Mutations in a minibinder against a Microvirga DUF465 protein

A phenylalanine stands out from one helix of the target, a DUF465 domain-containing protein from Microvirga, with acidic residues on either side. It formed one end of the site for an 89-residue helical minibinder. Nothing was tested at the bench, so all structures and binding effects here are a model's predictions.

Target sequence: MAVHVKYPLGHRVPNADGFYSSDILPLLQNILAELADLDFAHEKNLNRIRQSAADDAEKSAMIVRLRRQHRDMREPFVHELTTLRERIDTIFR

Starting binder: SPEAEAKVKEGIENLEKFLEDAAKENLDEEERQRAIFYAVTFVKEVLETTGEELDEFFEELKEAIKEAGGSDEVLELAEAVQEKAKELQ

Predicted complex (target, then binder):
């Protein structure tokens, strides 16, 4: 079993008291945690390239590739987020 | 609007609790940076869906932390999150 930190440091907000229902808030938090994990990994990968011995042209090419890969990996979570936002908007309308 | 204001308030409460929990952990630097990215991602969602301004959101967050008796460590984390959010804009 892989160690996974979805919501920061064991914090959970299974909450129907506020603006979000108890089943919407955990879904939102999970999607945002997945996006944050991808963004953190992306920054680490960028830093590794920047510190490498490659010349500037090679670094630029690698950075372009990383940005494309990062965008592709984010896309399904961005889609889920957009869908969840539409569901939330319907509730407040 | 009333809906946006309520969403900002709930966002501040959720983030304050998250930062309090993070400050209590013995995070190494990698874990701390990961927590900062989680917080930034959450803040961006709140700002994008409410129209709230970044610096105003963090002013309100820091006020809430102080009112709750939050430590200097919690305030330092809030400032780190604010700085990272500006960097990633």
């Amino acid at each position: 079993m892989a160690v996974h930190v979805k919501y920061p440091l064991g914090h959970r907000v299974p909450n129907a008291d506020g603006f979000y229902s108890s089943d919407i808030l955990p879904l939102l938090q999970n999607i945002l945690a997945e996006l944050a994990d991808l963004d953190f990994a992306h920054e680490k990968n960028l830093n590794r390239i920047r510190q490498s011995a490659a010349d500037d042209a090679e670094k630029s090419a690698m950075i372009v590739r990383l940005r494309r890969q990062h965008r592709d990996m984010r896309e399904p979570f961005v889609h889920e987020l957009t869908t969840l936002r539409e569901r939330i908007d319907t509730i407040f309308r | 609007s009333p809906e946006a204001e309520a969403k900002v308030k709930e966002g501040i409460e959720n983030l304050e609790k998250f930062l309090e929990d993070a400050a209590k952990e013995n995070l190494d630097e990698e874990e701390r940076q990961r927590a900062i990215f989680y917080a930034v991602t959450f803040v961006k969602e709140v700002l994008e869906t409410t129209g709230e301004e970044l610096d105003e959101f963090f002013e309100e967050l820091k006020e809430a932390i102080k009112e709750a008796g939050g430590s200097d460590e919690v305030l330092e984390l809030a400032e780190a999150v604010q700085e990272k959010a500006k960097e990633l804009q």

In the starting model, the binder's second helix ran from that phenylalanine, target F40, past L32 to R85. Its first helix met the target's N-terminal loop around H11 and F19. Each candidate was made from the best design so far, called the template, and compared with it. All mutations are in the binder.

D21L+F37L was strongly disfavored by the calculation. Binder D21 had hydrogen-bonded to target H11, and binder F37 had rested against target D39, F40 and E43. Leucine can neither make that hydrogen bond nor cover as much surface as a ring. The model found no reliable placement for this candidate, and the two mutations could not be judged separately.

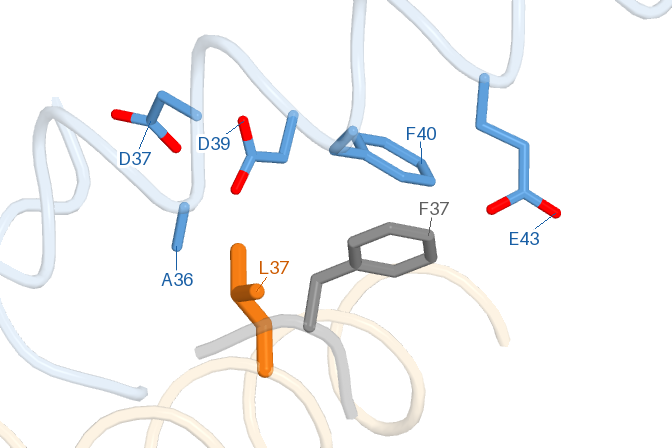
F37L laid onto the template's pose near target D39, F40 and E43, with the old side chain gray, the new one orange and target residues blue. In every panel, a dashed line is a polar contact in that particular model; the text goes by what most predictions agree on, which may be fewer bonds.

With K84F, the modelled interface deteriorated. The lysine, on the binder's fourth helix, had formed a salt bridge with target E43, whereas the phenylalanine found no lasting contact. A charge pair had apparently been given up for nothing in return.

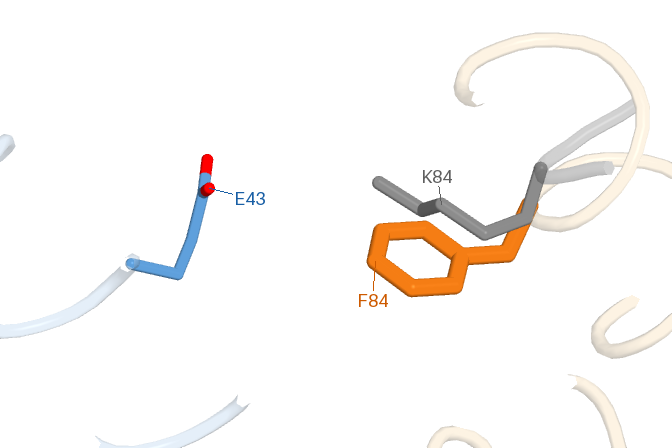
K84F beside target E43.

R34Y was predicted to bind more weakly. Binder R34, on the second helix, had paired with target D37 while lying against F40. Tyrosine still touched both, hydrogen-bonded to D37 and also reached target V3, Y7 and A36, but the salt bridge was gone, as was the one from binder K84 to target E43. The wider contact seemingly did not make up for the lost charge pairs.

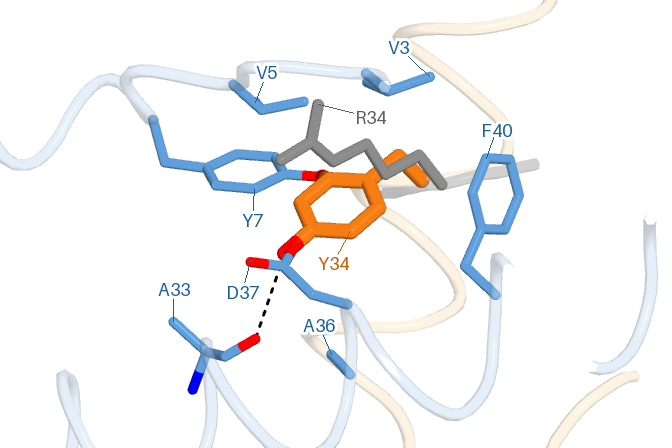
R34Y among target V3, Y7, A36, D37 and F40.

N14Q+Y38F improved the modelled interface and became the template. On the first helix, N14 had only grazed the target, while the longer glutamine hydrogen-bonded to target H11 and the G10 backbone and touched L25. On the second, Y38 had contacted target Y7, A33, A36 and D37, with a hydrogen bond to D37. Without the hydroxyl, the ring lay against L9, Q29, L32 and A33, a largely nonpolar patch that plausibly suits phenylalanine. Elsewhere, binder E20 gained a salt bridge with target R12, binder D21 and E25 met target Y7, and binder E30 lost its bridge to target K44. This candidate alone could not show which mutation mattered.

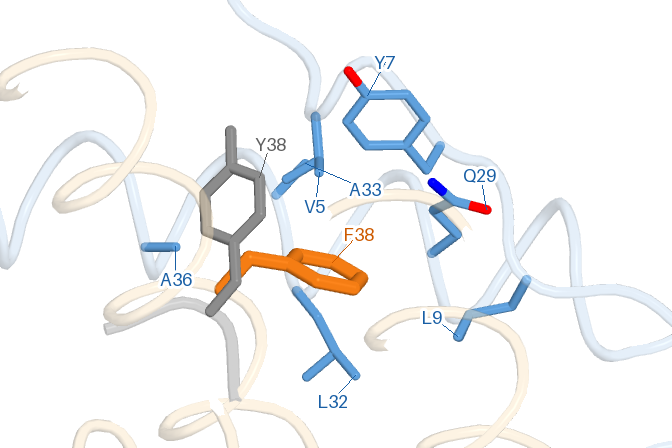
Y38F with target Y7, L9, Q29, L32, A33 and A36.

The model rated E10S+V46L less likely to bind. Binder E10 had lain along target G18, F19 and Y20, hydrogen-bonding to the backbone of the latter two, and the short serine kept only a contact with F19. Binder V46 had touched target Y20, but leucine made no persistent contact. Binder Q14, E20 and D21 also lost interactions with the loop. A looser hold on that loop is a reasonable explanation, though either mutation could have caused it.

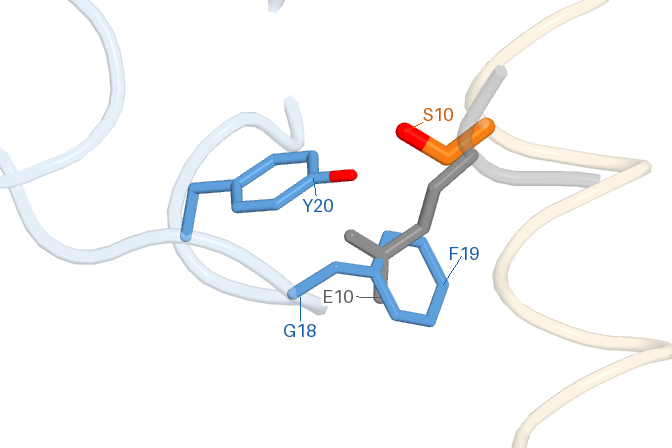
E10S next to target G18, F19 and Y20.

E31W+E45K was predicted to weaken binding sharply. Binder E31 had no stable contact with the target, but E45 had rested on target L32 and L81 and formed a salt bridge with R85. No dependable pose emerged. Repulsion between the lysine and R85 is the likelier cause, although the bulky tryptophan was not tested alone.

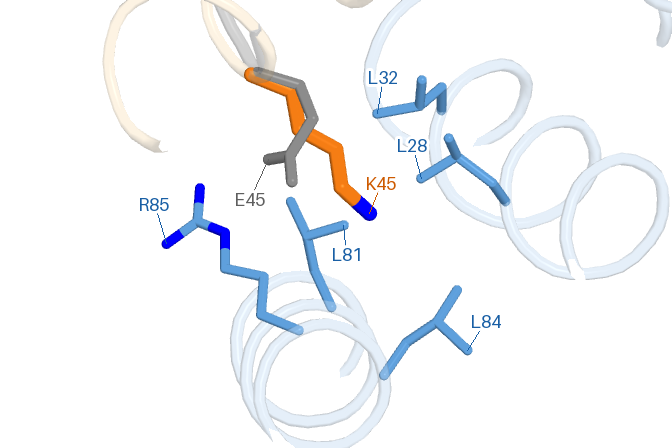
E45K laid onto the template's pose near target L28, L32, L81 and R85.

R34D left the binder far less likely to bind, by the model, which could not settle on a complex. The arginine's bridge to target D37 and its contact with F40 were traded for a short acid that would face another acid. Both the lost reach and the reversed charge probably hurt.

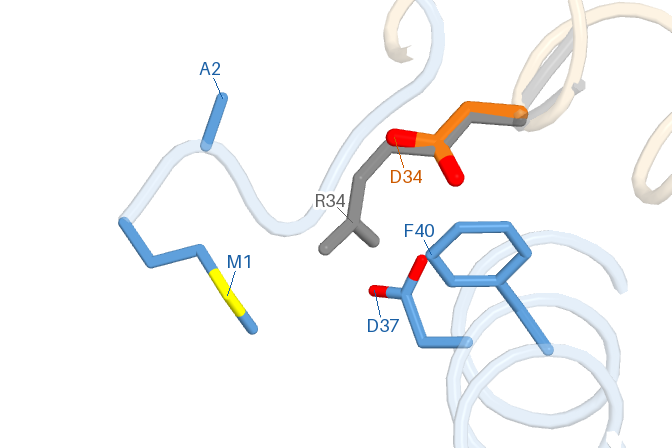
R34D laid onto the template's pose beside target D37 and F40.

The calculation heavily disfavored Q33N+E45R and gave no trustworthy pose. Binder Q33 had leaned on target F40, which the shorter asparagine might not reach. Arginine at 45 would replace the salt bridge to target R85 with two neighboring positive charges. The result resembled that of the lysine candidate, but again a second mutation prevented firm attribution.

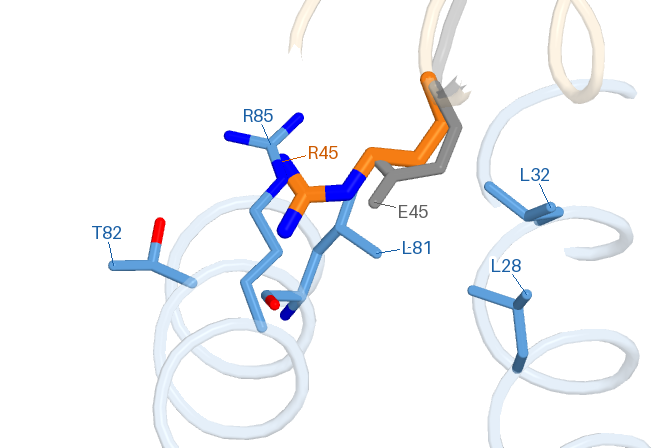
E45R laid onto the template's pose near target L28, L32, L81 and R85.

Q14N, a return to the starting residue, left predicted binding about the same. The glutamine's hydrogen bonds to target G10 and H11 disappeared, and asparagine merely brushed the loop and L25, while binder F18 picked up target L9. Those hydrogen bonds therefore seemed dispensable, which points to Y38F as the main source of the earlier gain. The template kept Q14.

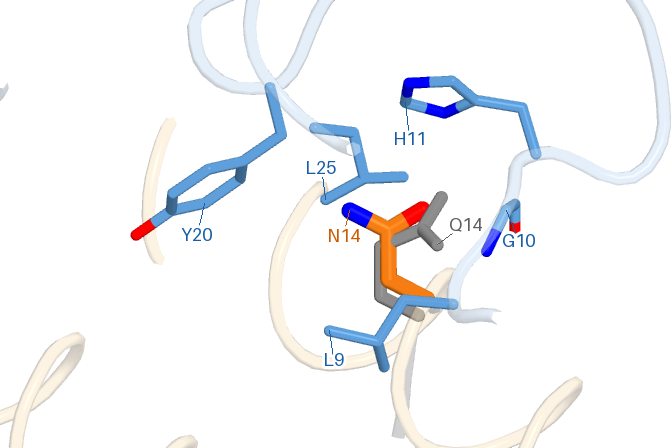
Q14N near target L9, G10, H11, Y20 and L25.

T41A was predicted to bind more tightly and was adopted as the template. Both threonine and alanine touched target L32, in the middle of the helical contact. Binder E20 lost its bridge to target R12, and binder V46 eased away from Y20, so the contacts do not explain the gain. Alanine may fit the close approach of the helices better, and it favors helix formation more than threonine does.

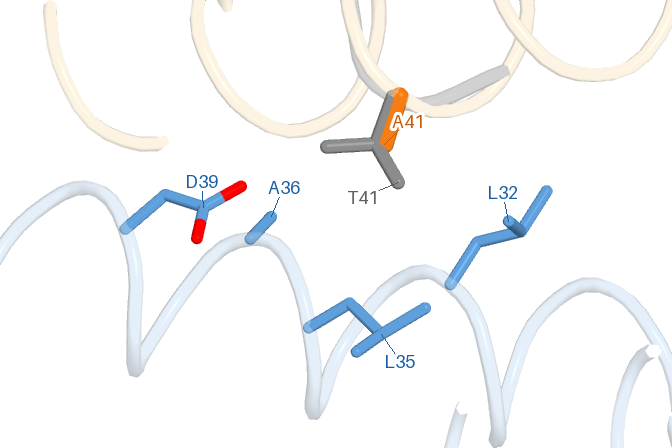
T41A facing target L32, L35, A36 and D39.

With R34N, predicted binding fell steeply, and the binder could not be placed with any certainty. Asparagine is neutral, so repulsion from target D37 could not be the whole story at this position. Taken with the tyrosine and aspartate results, this suggested that the site wants both arginine's positive charge for D37 and its length for covering F40.

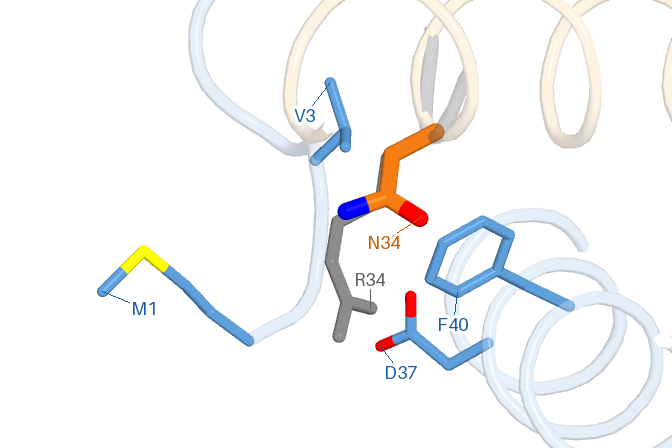
R34N laid onto the template's pose beside target D37 and F40.

F38Y+E45N made no clear difference to the modelled interface. The tyrosine kept the phenylalanine's contacts with target L32 and A33 but not Q29. Binder E45 had touched target L28, L32, L81 and R85, whereas asparagine retained L32 and replaced the R85 salt bridge with a hydrogen bond. Unless the two effects cancelled, a neutral partner for R85 was acceptable, and phenylalanine's advantage at 38 depended on its surroundings. Neither mutation was kept.

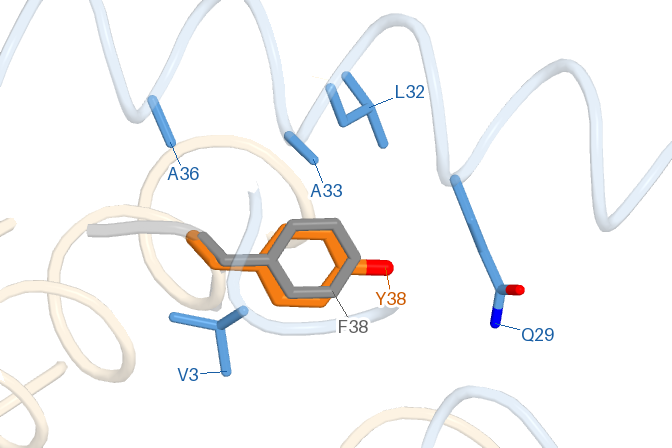
F38Y with target Q29, L32, A33 and A36.

The calculation was indifferent to E3P. Near the start of the binder's first helix, the glutamate had rested on target F19. Proline scarcely reached it, while binder Q14 gained a contact with target Y20. A helix's first turn often accommodates proline, which may be why it cost nothing evident.

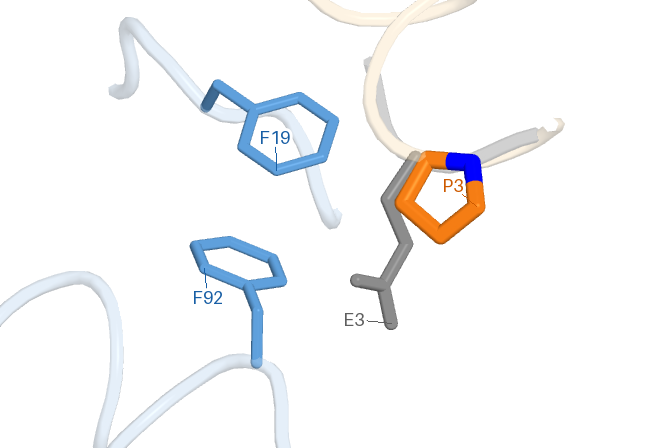
E3P near target F19 and F92.

F37Y+V46I was about as likely to bind as the template, by the model. Tyrosine met the same target D39, F40 and E43 as phenylalanine, and isoleucine, like valine, only skimmed target Y20. The bridge from binder K84 to target E43 dropped out with no evident penalty. Keeping a ring at 37 seemed enough to preserve the fit.

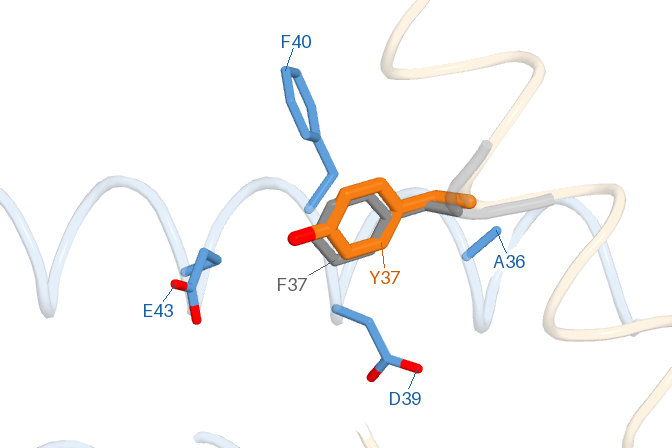
F37Y against target D39, F40 and E43.

E3K was predicted neither to strengthen nor to weaken binding appreciably. In place of the contact with target F19, lysine hydrogen-bonded to the backbone of target F92 and R93. Target R12 gained a salt bridge with binder D21 but also came close to the like-charged binder K24. These peripheral changes apparently added up to little.

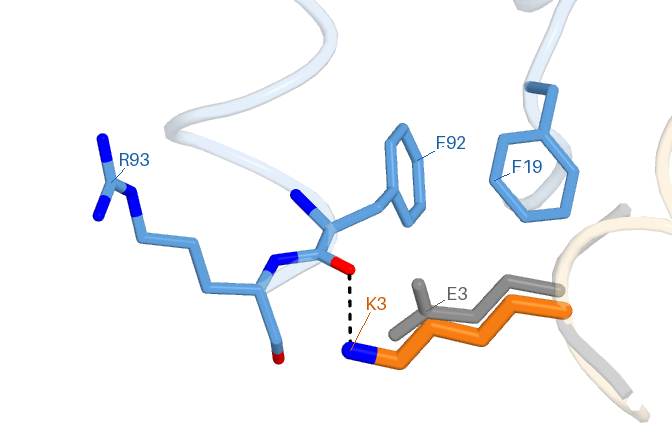
E3K with target F19, F92 and R93.

E3S also left the modelled interface essentially level. The small serine hardly touched target F19. Since glutamate, proline, lysine and serine all fared alike, position 3 appeared to contribute little, and the template retained E3.

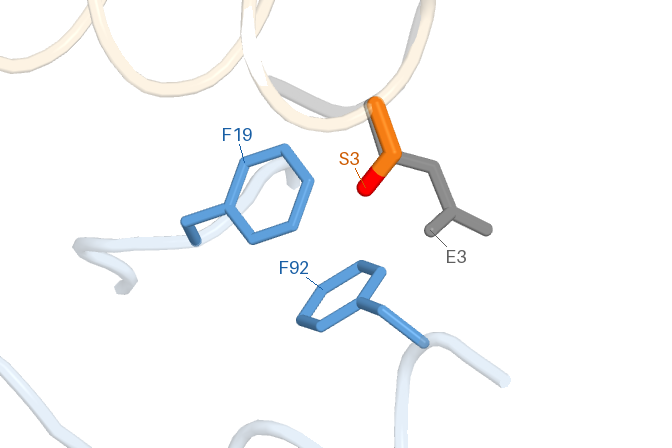
E3S near target F19 and F92.

The best design overall was the T41A template, which carried N14Q+Y38F+T41A relative to the start. It was predicted to bind far more tightly than the starting binder, and the model was confident of its interface.

Final binder: SPEAEAKVKEGIEQLEKFLEDAAKENLDEEERQRAIFFAVAFVKEVLETTGEELDEFFEELKEAIKEAGGSDEVLELAEAVQEKAKELQ

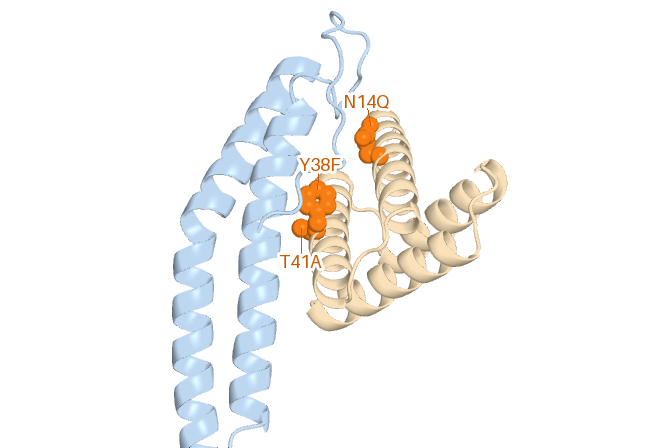
The whole final complex, with the target pale blue, the binder pale orange and the side chains that differ from the start as orange spheres.

The predictions favor a binder whose second helix carries the interface from target F40 to R85. The clearest preference was for arginine at binder position 34, pairing with target D37 and covering F40, with an aromatic ring beside it at 37. Against target L32 and A33, the model favored alanine at 41 and, less firmly, phenylalanine at 38. Target R85 was suited by glutamate at 45, or possibly a neutral hydrogen-bonding residue. Lysine at 84, near target E43, was preferred to phenylalanine, and glutamate at 10, holding the backbone of target F19 and Y20, appears worth keeping. Positions 3 and 14 tolerated the changes tried. The calculations argue against short or uncharged side chains at 34 and, on evidence from paired mutations only, against a positive charge at 45, leucine at 37 or serine at 10.